Researcher: The target is a heavy-metal-associated domain-containing protein from Microbacterium: MSQFTFEVTGMTCEHCEHAVGSELSRLPGVQNVAADAATGRVSVTHDLPVDRSSWEAAVSEAGYKVGSWPVSHDA

The starting antibody Fv, with heavy chain (HC) and light chain (LC) each numbered sequentially, is: VH: EVQLQQPGPVLVKPGASVRMSCKASGYTFTSYYMNWVKQSHGKSLEWIGIISPKLGLAKYNQKFKGKATLTVDTSSSTAYMELNSLTSEDSAVYYCTREPSRRETGPYIDYWGQGTSVTVSS VL: DVVLTQTPLSLPVNIGDQASISCKSTKSLLYSKSINYLDWYLQKPGQSPQLLIYLASNRYSGVPDRFSGSGSGTDFTLKISRVEAEDLGVYYCFQSLVIFTFGSGTKLEIK

Predicted complex (target, then binder):
Amino acid sequence: MSQFTFEVTGMTCEHCEHAVGSELSRLPGVQNVAADAATGRVSVTHDLPVDRSSWEAAVSEAGYKVGSWPVSHDA
Amino acid sequence: EVQLQQPGPVLVKPGASVRMSCKASGYTFTSYYMNWVKQSHGKSLEWIGIISPKLGLAKYNQKFKGKATLTVDTSSSTAYMELNSLTSEDSAVYYCTREPSRRETGPYIDYWGQGTSVTVSS
Amino acid sequence: DVVLTQTPLSLPVNIGDQASISCKSTKSLLYSKSINYLDWYLQKPGQSPQLLIYLASNRYSGVPDRFSGSGSGTDFTLKISRVEAEDLGVYYCFQSLVIFTFGSGTKLEIK
Repeated sequence: MSQFTFEVTGMTCEHCEHAVGSELSRLPGVQNVAADAATGRVSVTHDLPVDRSSWEAAVSEAGYKVGSWPVSHDA
Repeated sequence: EVQLQQPGPVLVKPGASVRMSCKASGYTFTSYYMNWVKQSHGKSLEWIGIISPKLGLAKYNQKFKGKATLTVDTSSSTAYMELNSLTSEDSAVYYCTREPSRRETGPYIDYWGQGTSVTVSS
Repeated sequence: DVVLTQTPLSLPVNIGDQASISCKSTKSLLYSKSINYLDWYLQKPGQSPQLLIYLASNRYSGVPDRFSGSGSGTDFTLKISRVEAEDLGVYYCFQSLVIFTFGSGTKLEIK
């Protein structure tokens, strides 16, 4: 079980946080999602390798955009 | 207008597999997730898993990993669930349910199929 | 795992009575500060479940206003102000915050 944090642009409200969390939670390997509209940060708890393409698709389906992916793993 | 058509009752032998369909109509199939739910007699409803018709990716309740396999055929707007190695504990009604893939504040499950009754008996 | 416990398991009523059904969650279903991921379904005899209330307190389209949902966090209530014959069946709460879970069910039936 690992946690990965990345940026999502355009989240301005609690509904935005829910939309992003909901879409990511439908993906295999995603166990928990914490989206924070105030910081634009999304933290995903996962038990499969990070799949950038499917995670980007989920964020896009929610109506938002991944800002940048971290270049290295942070704790 | 929205319909999720499921087959009628199925009688199967222990150890066999069954594949049931859920044919969707009245909406854009790839714009909604499809969930599957088990209802055993005398038990609560249990979520089995979800499939994205757009991505072809399925996520399963841990209890049903290895038991259930979810697939879709987007050309026929049909979702499928296969249950393998059937035992009497698999006897239940199985529902397909529709879930919006783009949501703001709406419900997670808005339509249910009528259910397929599976009876596992020798 | 999130467990949803409903009380009572059986609720006998007369037509016209007020009814109240409780759903308690082992984990808070409140997201962020204002959104509770708790829905209510009714399953009438011989039918599939139908949605009544979503996100704790919002009535789904076509649901009569005698149905109301309330609560937050771990404690939720469904109320029916005047029970009608068409309201009889089994009521389920459902959470969608942490992998989906259904409640144990409450059977609303005539005394």

Modeller: All structures and binding outcomes here are computational predictions, not measurements.

Researcher: In the first trial, could LC Y31V+Y37M boost binding?

Modeller: Yes, the prediction improves, and this variant becomes the template. In CDR-L1, position 31 moves from target E17 to H18, while M37 keeps the tyrosine's contact with H18. HC R103 gains a hydrogen bond to the backbone of target E61, and HC Y108 loses its bonds to target H18 and S22. Slimmer side chains may fit better around the histidine, but neither mutation can be credited alone.

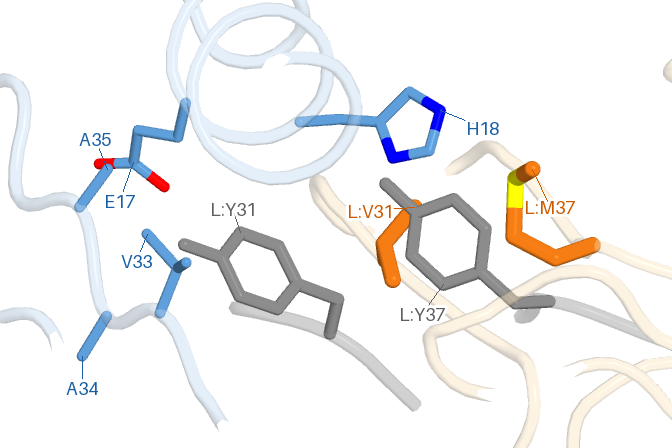
LC Y31V+Y37M near target E17 and H18, with old side chains gray, new ones orange and target residues blue. The close-ups each come from a single predicted structure, whose polar contacts are dashed; the text follows the consensus of the predictions, so the two can differ.

Researcher: Is the HC P107Y variant predicted to bind more strongly?

Modeller: Yes, it appears to, and it becomes the template. The CDR-H3 proline has no stable contact, whereas tyrosine lies along target helix residues H18, A19, S22 and E23 and hydrogen-bonds to E23. The ring presumably covers the helix face while its hydroxyl serves the acid. HC S101 and R102 give up contacts, but LC S32 gains a bond to target E17, and the LC K33 and S34 backbones bond to target E14.

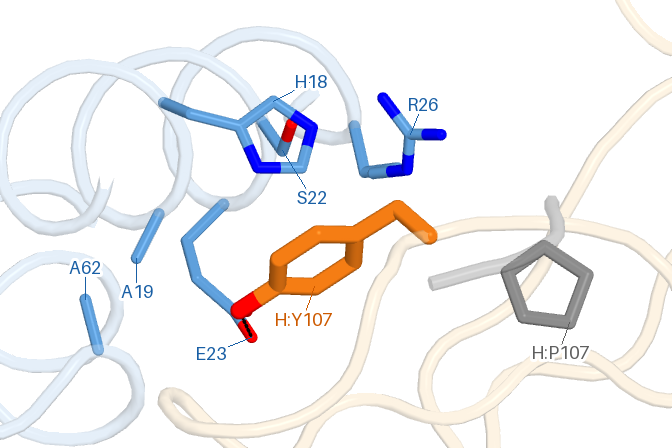
HC P107Y with target H18, A19, S22 and E23, the old binder overlaid on the new pose.

Researcher: Would LC V98I outcompete the template?

Modeller: Plausibly not; the predictions are evenly matched, so valine stays. In CDR-L3 it rests against target Q31, and isoleucine also reaches S25, V30 and N32. Those extra contacts bring no evident benefit.

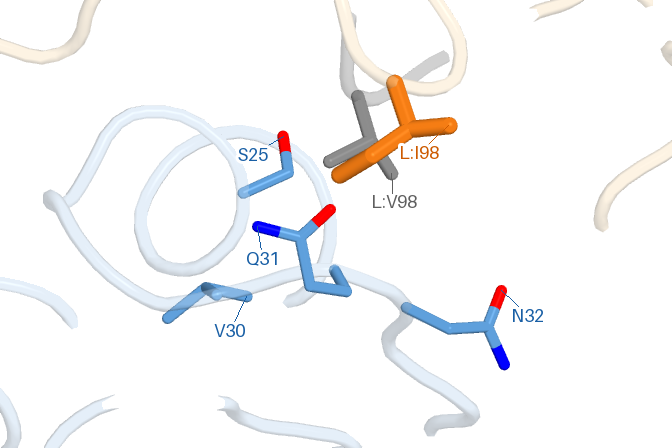
LC V98I with target S25, V30, Q31 and N32.

Researcher: Is HC R103T+LC S32E a gain or a loss, in your view?

Modeller: Seemingly a large loss in predicted binding. HC R103 bonds through its backbone to target H15 and touches A62 and G63; threonine makes no lasting contact. LC S32 hydrogen-bonds to target E17 and the E14 backbone, whereas glutamate puts a negative charge beside E17, and LC K33 loses its bond to E14. Both repulsion and the missing arginine could contribute.

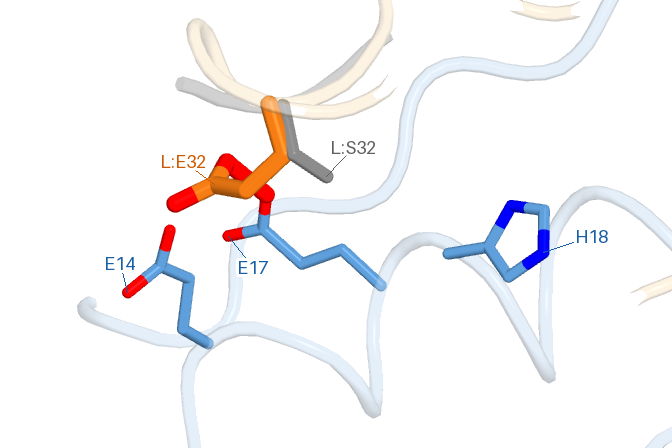
LC S32E with target E14, E17 and H18.

Researcher: Does HC P100E+LC I35N improve or worsen binding?

Modeller: It worsens the prediction. Neither residue at HC 100 has a steady hold on the target. LC I35 sits against target E14 and H18, and asparagine keeps only H18. Losing that nonpolar cover may matter, though the HC mutation could also disturb CDR-H3.

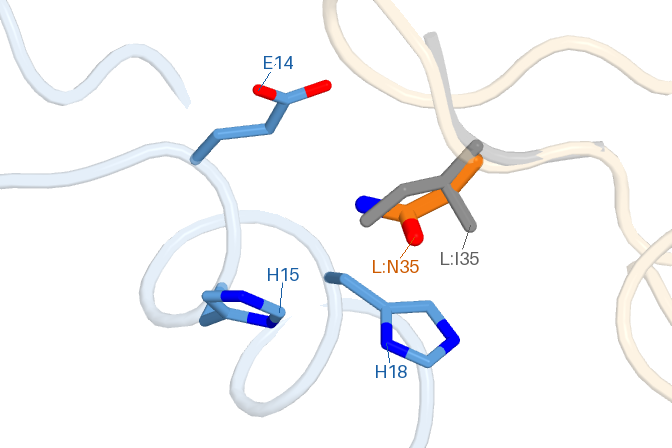
LC I35N with target E14, H15 and H18.

Researcher: Could LC L97Y boost binding?

Modeller: No, predicted binding stays level, and the template stands. The CDR-L3 leucine only grazes target S25 and R26, while tyrosine hydrogen-bonds to N32. LC S32 also trades its bond to target E17 for one to E14. An exposed hydrogen bond may do little more than replace one with water.

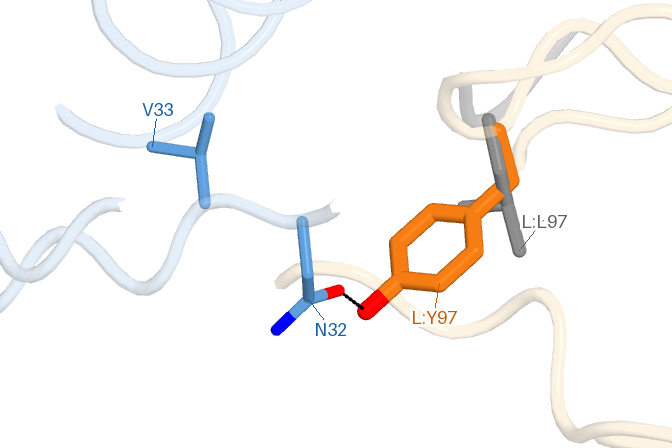
LC L97Y with target N32 and V33.

Researcher: Is HC Y107S predicted to bind more strongly?

Modeller: No, it appears weaker. Serine loses the tyrosine's contacts from target H18 to E23, including the hydrogen bond. HC S101 and R102 pick up target E61, apparently without compensating. A hydroxyl seems of little use here without the ring that carries it to the helix.

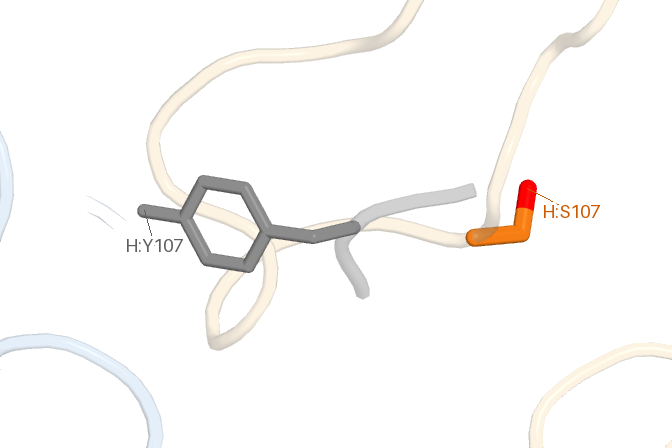
HC Y107S, with the old binder overlaid on the new pose and no target residue near enough to draw.

Researcher: Would HC Y107D+LC V98G outcompete the template?

Modeller: No, it is predicted to lose. Aspartate hydrogen-bonds to target H18 but gives up the tyrosine's contacts with A19, S22 and E23. Glycine scarcely reaches target Q31, where valine rests. Given the serine result, losing the ring is a likely cause, though glycine may share the blame.

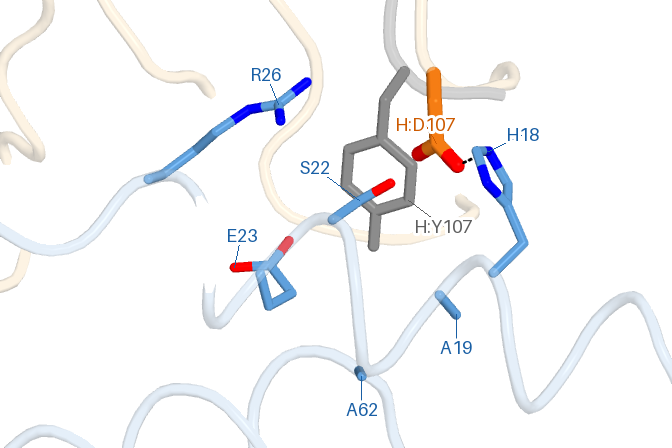
HC Y107D with target H18, A19, S22 and E23.

Researcher: Would you call HC Y107P+LC I35N a gain or a loss?

Modeller: A large predicted loss, and the pose moves. Proline gives up the tyrosine's hold on the helix, and asparagine leaves target E14 and H18, merely brushing H15. The bonds from LC S32 to target E17 and from the LC K33 and S34 backbones to E14 also vanish. These arrived with Y107, suggesting that the loops support each other's placement.

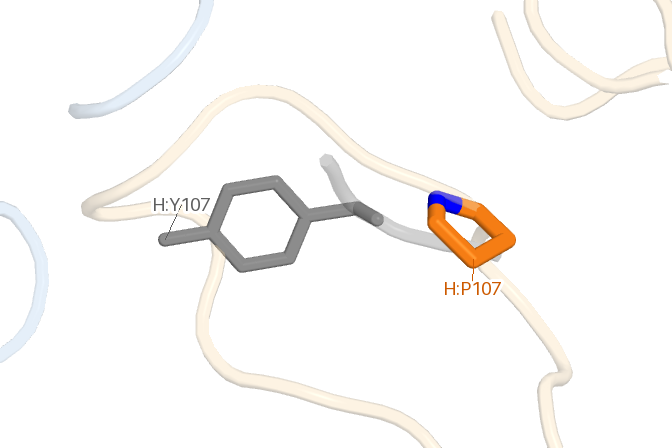
HC Y107P, with the old binder overlaid on the new pose and no target residue within drawing range.

Researcher: Can you tell me whether HC E104Y+LC S32D improves or worsens binding?

Modeller: It worsens the prediction sharply. HC 104, in CDR-H3, has no persistent contact as either residue. Aspartate at LC 32 touches target E14 and bonds to the H18 backbone, but replaces serine's bond to E17 with a like charge. The LC K33 and S34 backbone bonds to target E14 disappear. Both acids tried here point to repulsion, although each comes with a second mutation.

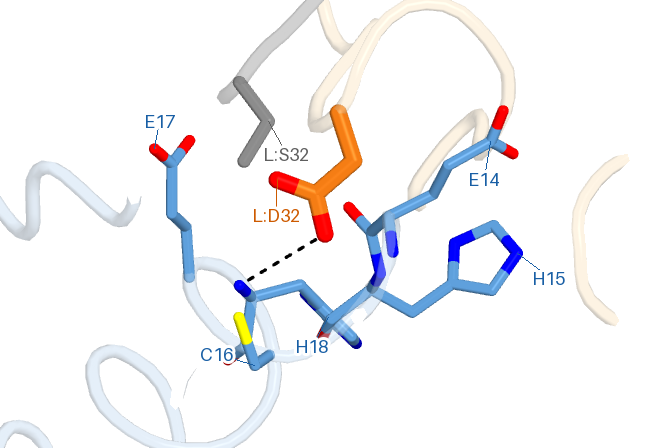
LC S32D with target E14, E17 and H18.

Researcher: Could HC Y33V+LC S96N boost binding?

Modeller: No, the prediction is far worse, with no reliable pose from which to read new contacts. In the template, HC Y33 of CDR-H1 hydrogen-bonds to target E23 and lies against E23 and R26, while LC S96 of CDR-L3 only skims R26. Valine has neither the ring nor the hydroxyl, so it is the likelier culprit, but that is an inference.

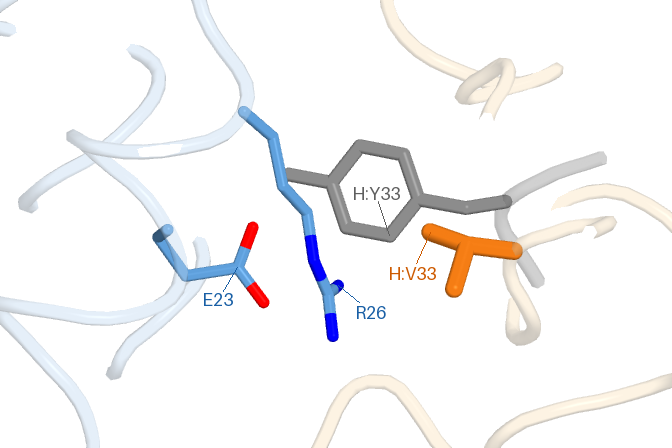
HC Y33V with target E23 and R26.

Researcher: Is LC S96T+I99N predicted to bind more strongly?

Modeller: Yes, it appears stronger and becomes the template. Threonine, like serine, hardly meets target R26. At position 99, also in CDR-L3, an isoleucine that brushes target Q31 gives way to an asparagine that hydrogen-bonds to it. HC Y107 now reaches target R26 too. Pairing an amide with glutamine is a plausible reason, but threonine could help by shaping the loop.

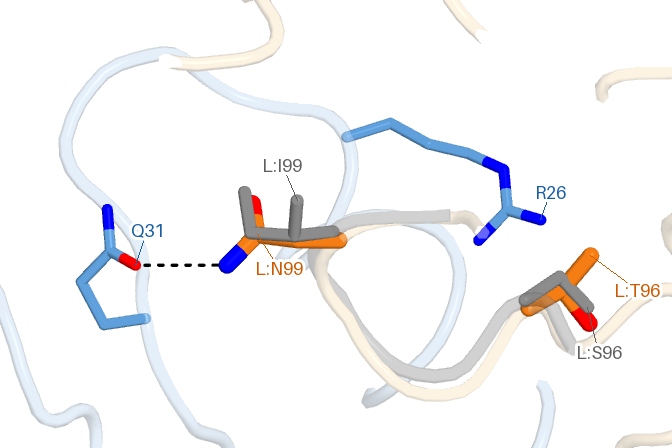
LC S96T+I99N with target R26 and Q31.

Researcher: Would HC S101P outcompete the template?

Modeller: Plausibly not; they look evenly matched in the prediction, and serine stays. It has only glancing contact with target E23 and E61, and proline keeps a similar touch on E61. This part of CDR-H3 seems to tolerate a more rigid residue.

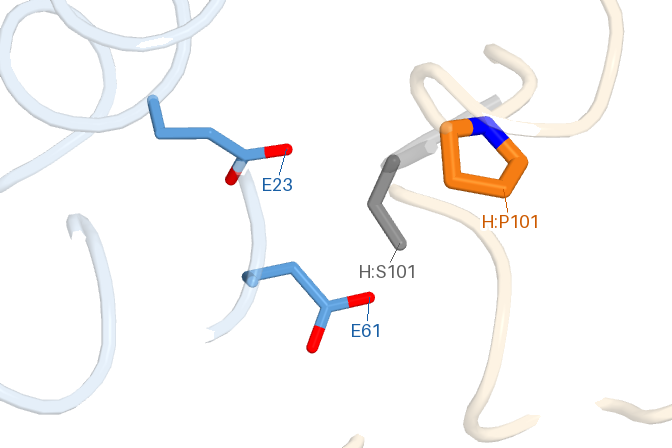
HC S101P with target E23 and E61.

Researcher: Is LC I35L a gain or a loss?

Modeller: Seemingly neither; the prediction is a wash, so isoleucine remains. Both side chains nestle against target E14 and H18. Set beside the asparagine variants, this suggests that nonpolar bulk matters more than its branching.

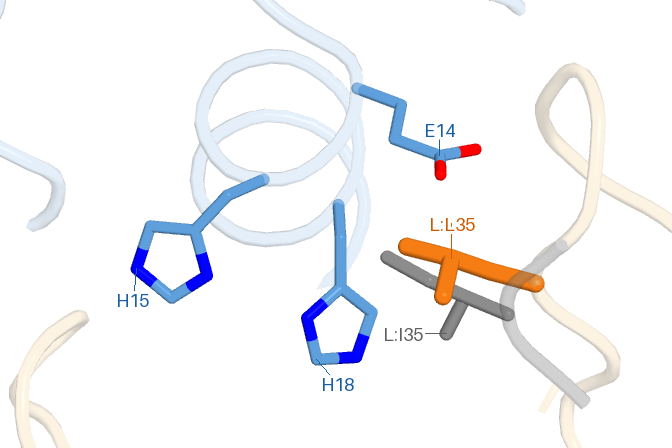
LC I35L with target E14, H15 and H18.

Researcher: Does HC K59W+R103Q improve or worsen binding?

Modeller: It greatly worsens the prediction, and no trustworthy pose emerges. In the template, K59 of CDR-H2 bonds to the backbone of target S25 and V30 and runs alongside R26, L27 and P28. R103 now touches target A19 and hydrogen-bonds to Y64. Lysine's slender chain and amine suit backbone carbonyls in a way that bulky tryptophan probably cannot, but losing the arginine may also count.

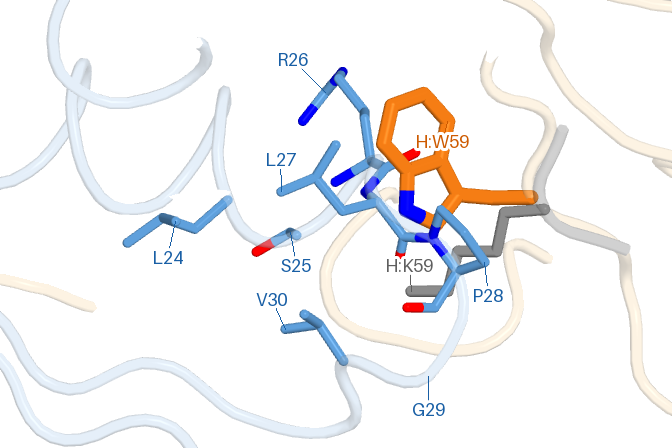
HC K59W with target S25 to V30, the variant overlaid on the earlier design's pose.

Researcher: Could LC V98N boost binding?

Modeller: No, it likely stays level, and the template is kept. Asparagine swaps valine's packing against target Q31 for a hydrogen bond to that residue's backbone, while HC Y107 loses touch with target R26. The position appears to accept either polar or nonpolar contact.

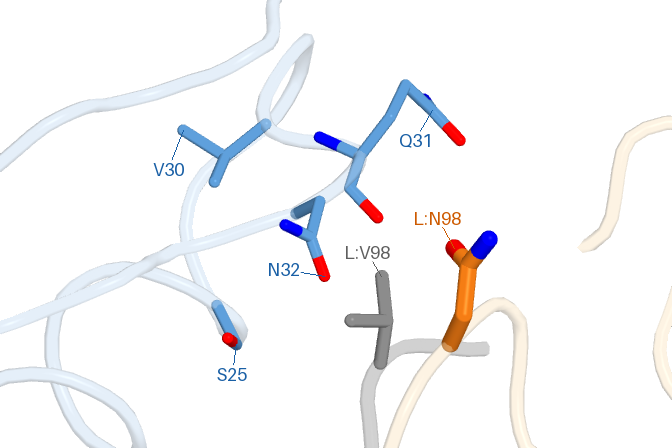
LC V98N with target S25, V30, Q31 and N32.

Researcher: Is HC R103F+LC V98Y predicted to bind more strongly?

Modeller: No, it appears weaker. Phenylalanine sits against target H15 and A19 but loses arginine's contact and hydrogen bond with Y64. Tyrosine leaves target Q31 and only just reaches N32, and HC Y107 again slips off target R26. Either the lost arginine or an oversized ring at LC 98 could be responsible.

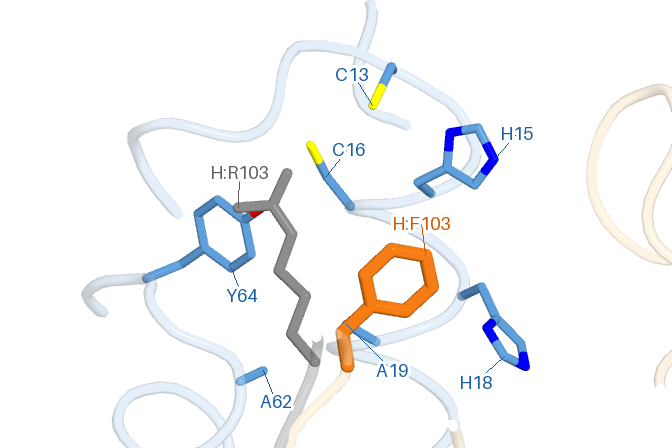
HC R103F with target H15, A19 and Y64.

Researcher: Would HC Y107L+LC K27H outcompete the template?

Modeller: No, it would plausibly lose in predicted binding. Leucine keeps target S22 and R26 but misses H18, A19 and E23, and its side chain cannot hydrogen-bond. In CDR-L1, lysine's faint contact with target N32 disappears with histidine. The larger change is at HC 107, where nonpolar bulk alone seems insufficient.

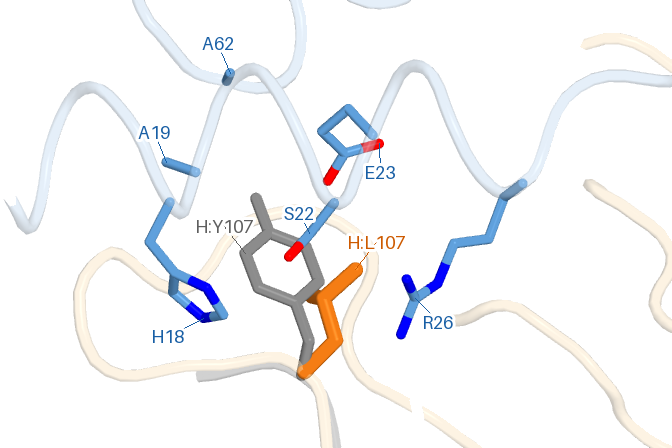
HC Y107L with target H18, A19, S22, E23 and R26.

Researcher: Which design comes out best overall?

Modeller: The template carrying HC P107Y and LC Y31V+Y37M+S96T+I99N. It is predicted to bind far better than the starting antibody, with a confidently modelled interface.

Its sequence is: VH: EVQLQQPGPVLVKPGASVRMSCKASGYTFTSYYMNWVKQSHGKSLEWIGIISPKLGLAKYNQKFKGKATLTVDTSSSTAYMELNSLTSEDSAVYYCTREPSRRETGYYIDYWGQGTSVTVSS VL: DVVLTQTPLSLPVNIGDQASISCKSTKSLLVSKSINMLDWYLQKPGQSPQLLIYLASNRYSGVPDRFSGSGSGTDFTLKISRVEAEDLGVYYCFQTLVNFTFGSGTKLEIK

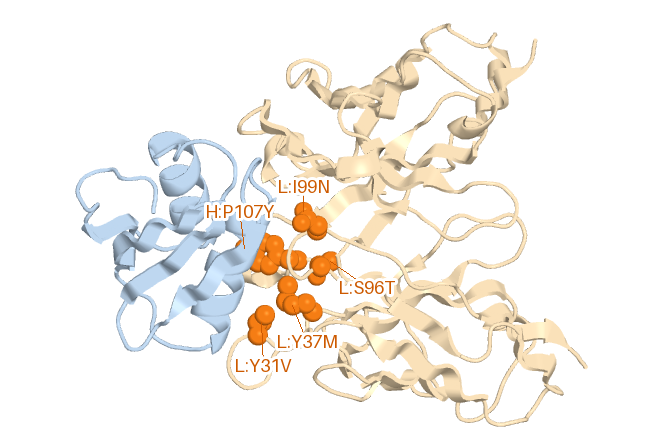
The final complex, with the target pale blue, the binder pale orange and side chains that differ from the start as orange spheres.

Researcher: What does this target want from a binder?

Modeller: The predictions favor covering the helix from target H18 to R26. The clearest evidence is for tyrosine at HC 107, which spans that face and bonds to target E23. HC Y33 also bonds to E23 and joins HC I50 and LC F100 around target R26. HC E99 forms a salt bridge with R26, and HC K54 with target E61, though neither is varied here. They also favor keeping lysine at HC 59 for the target backbone and arginine at HC 103 near target Y64.

On the light chain, they favor a small neutral hydrogen-bonder at LC 32 beside target E14 and E17, isoleucine or leucine at LC 35, and the V31 and M37 pair near target H18. Asparagine at LC 99, facing target Q31, is favored together with T96. Extra contacts from LC 97 or 98 bring no predicted gain.

They argue against replacing HC Y107 and, on the evidence of paired mutations only, against acids at LC 32, asparagine at LC 35, and giving up HC Y33, K59 or R103.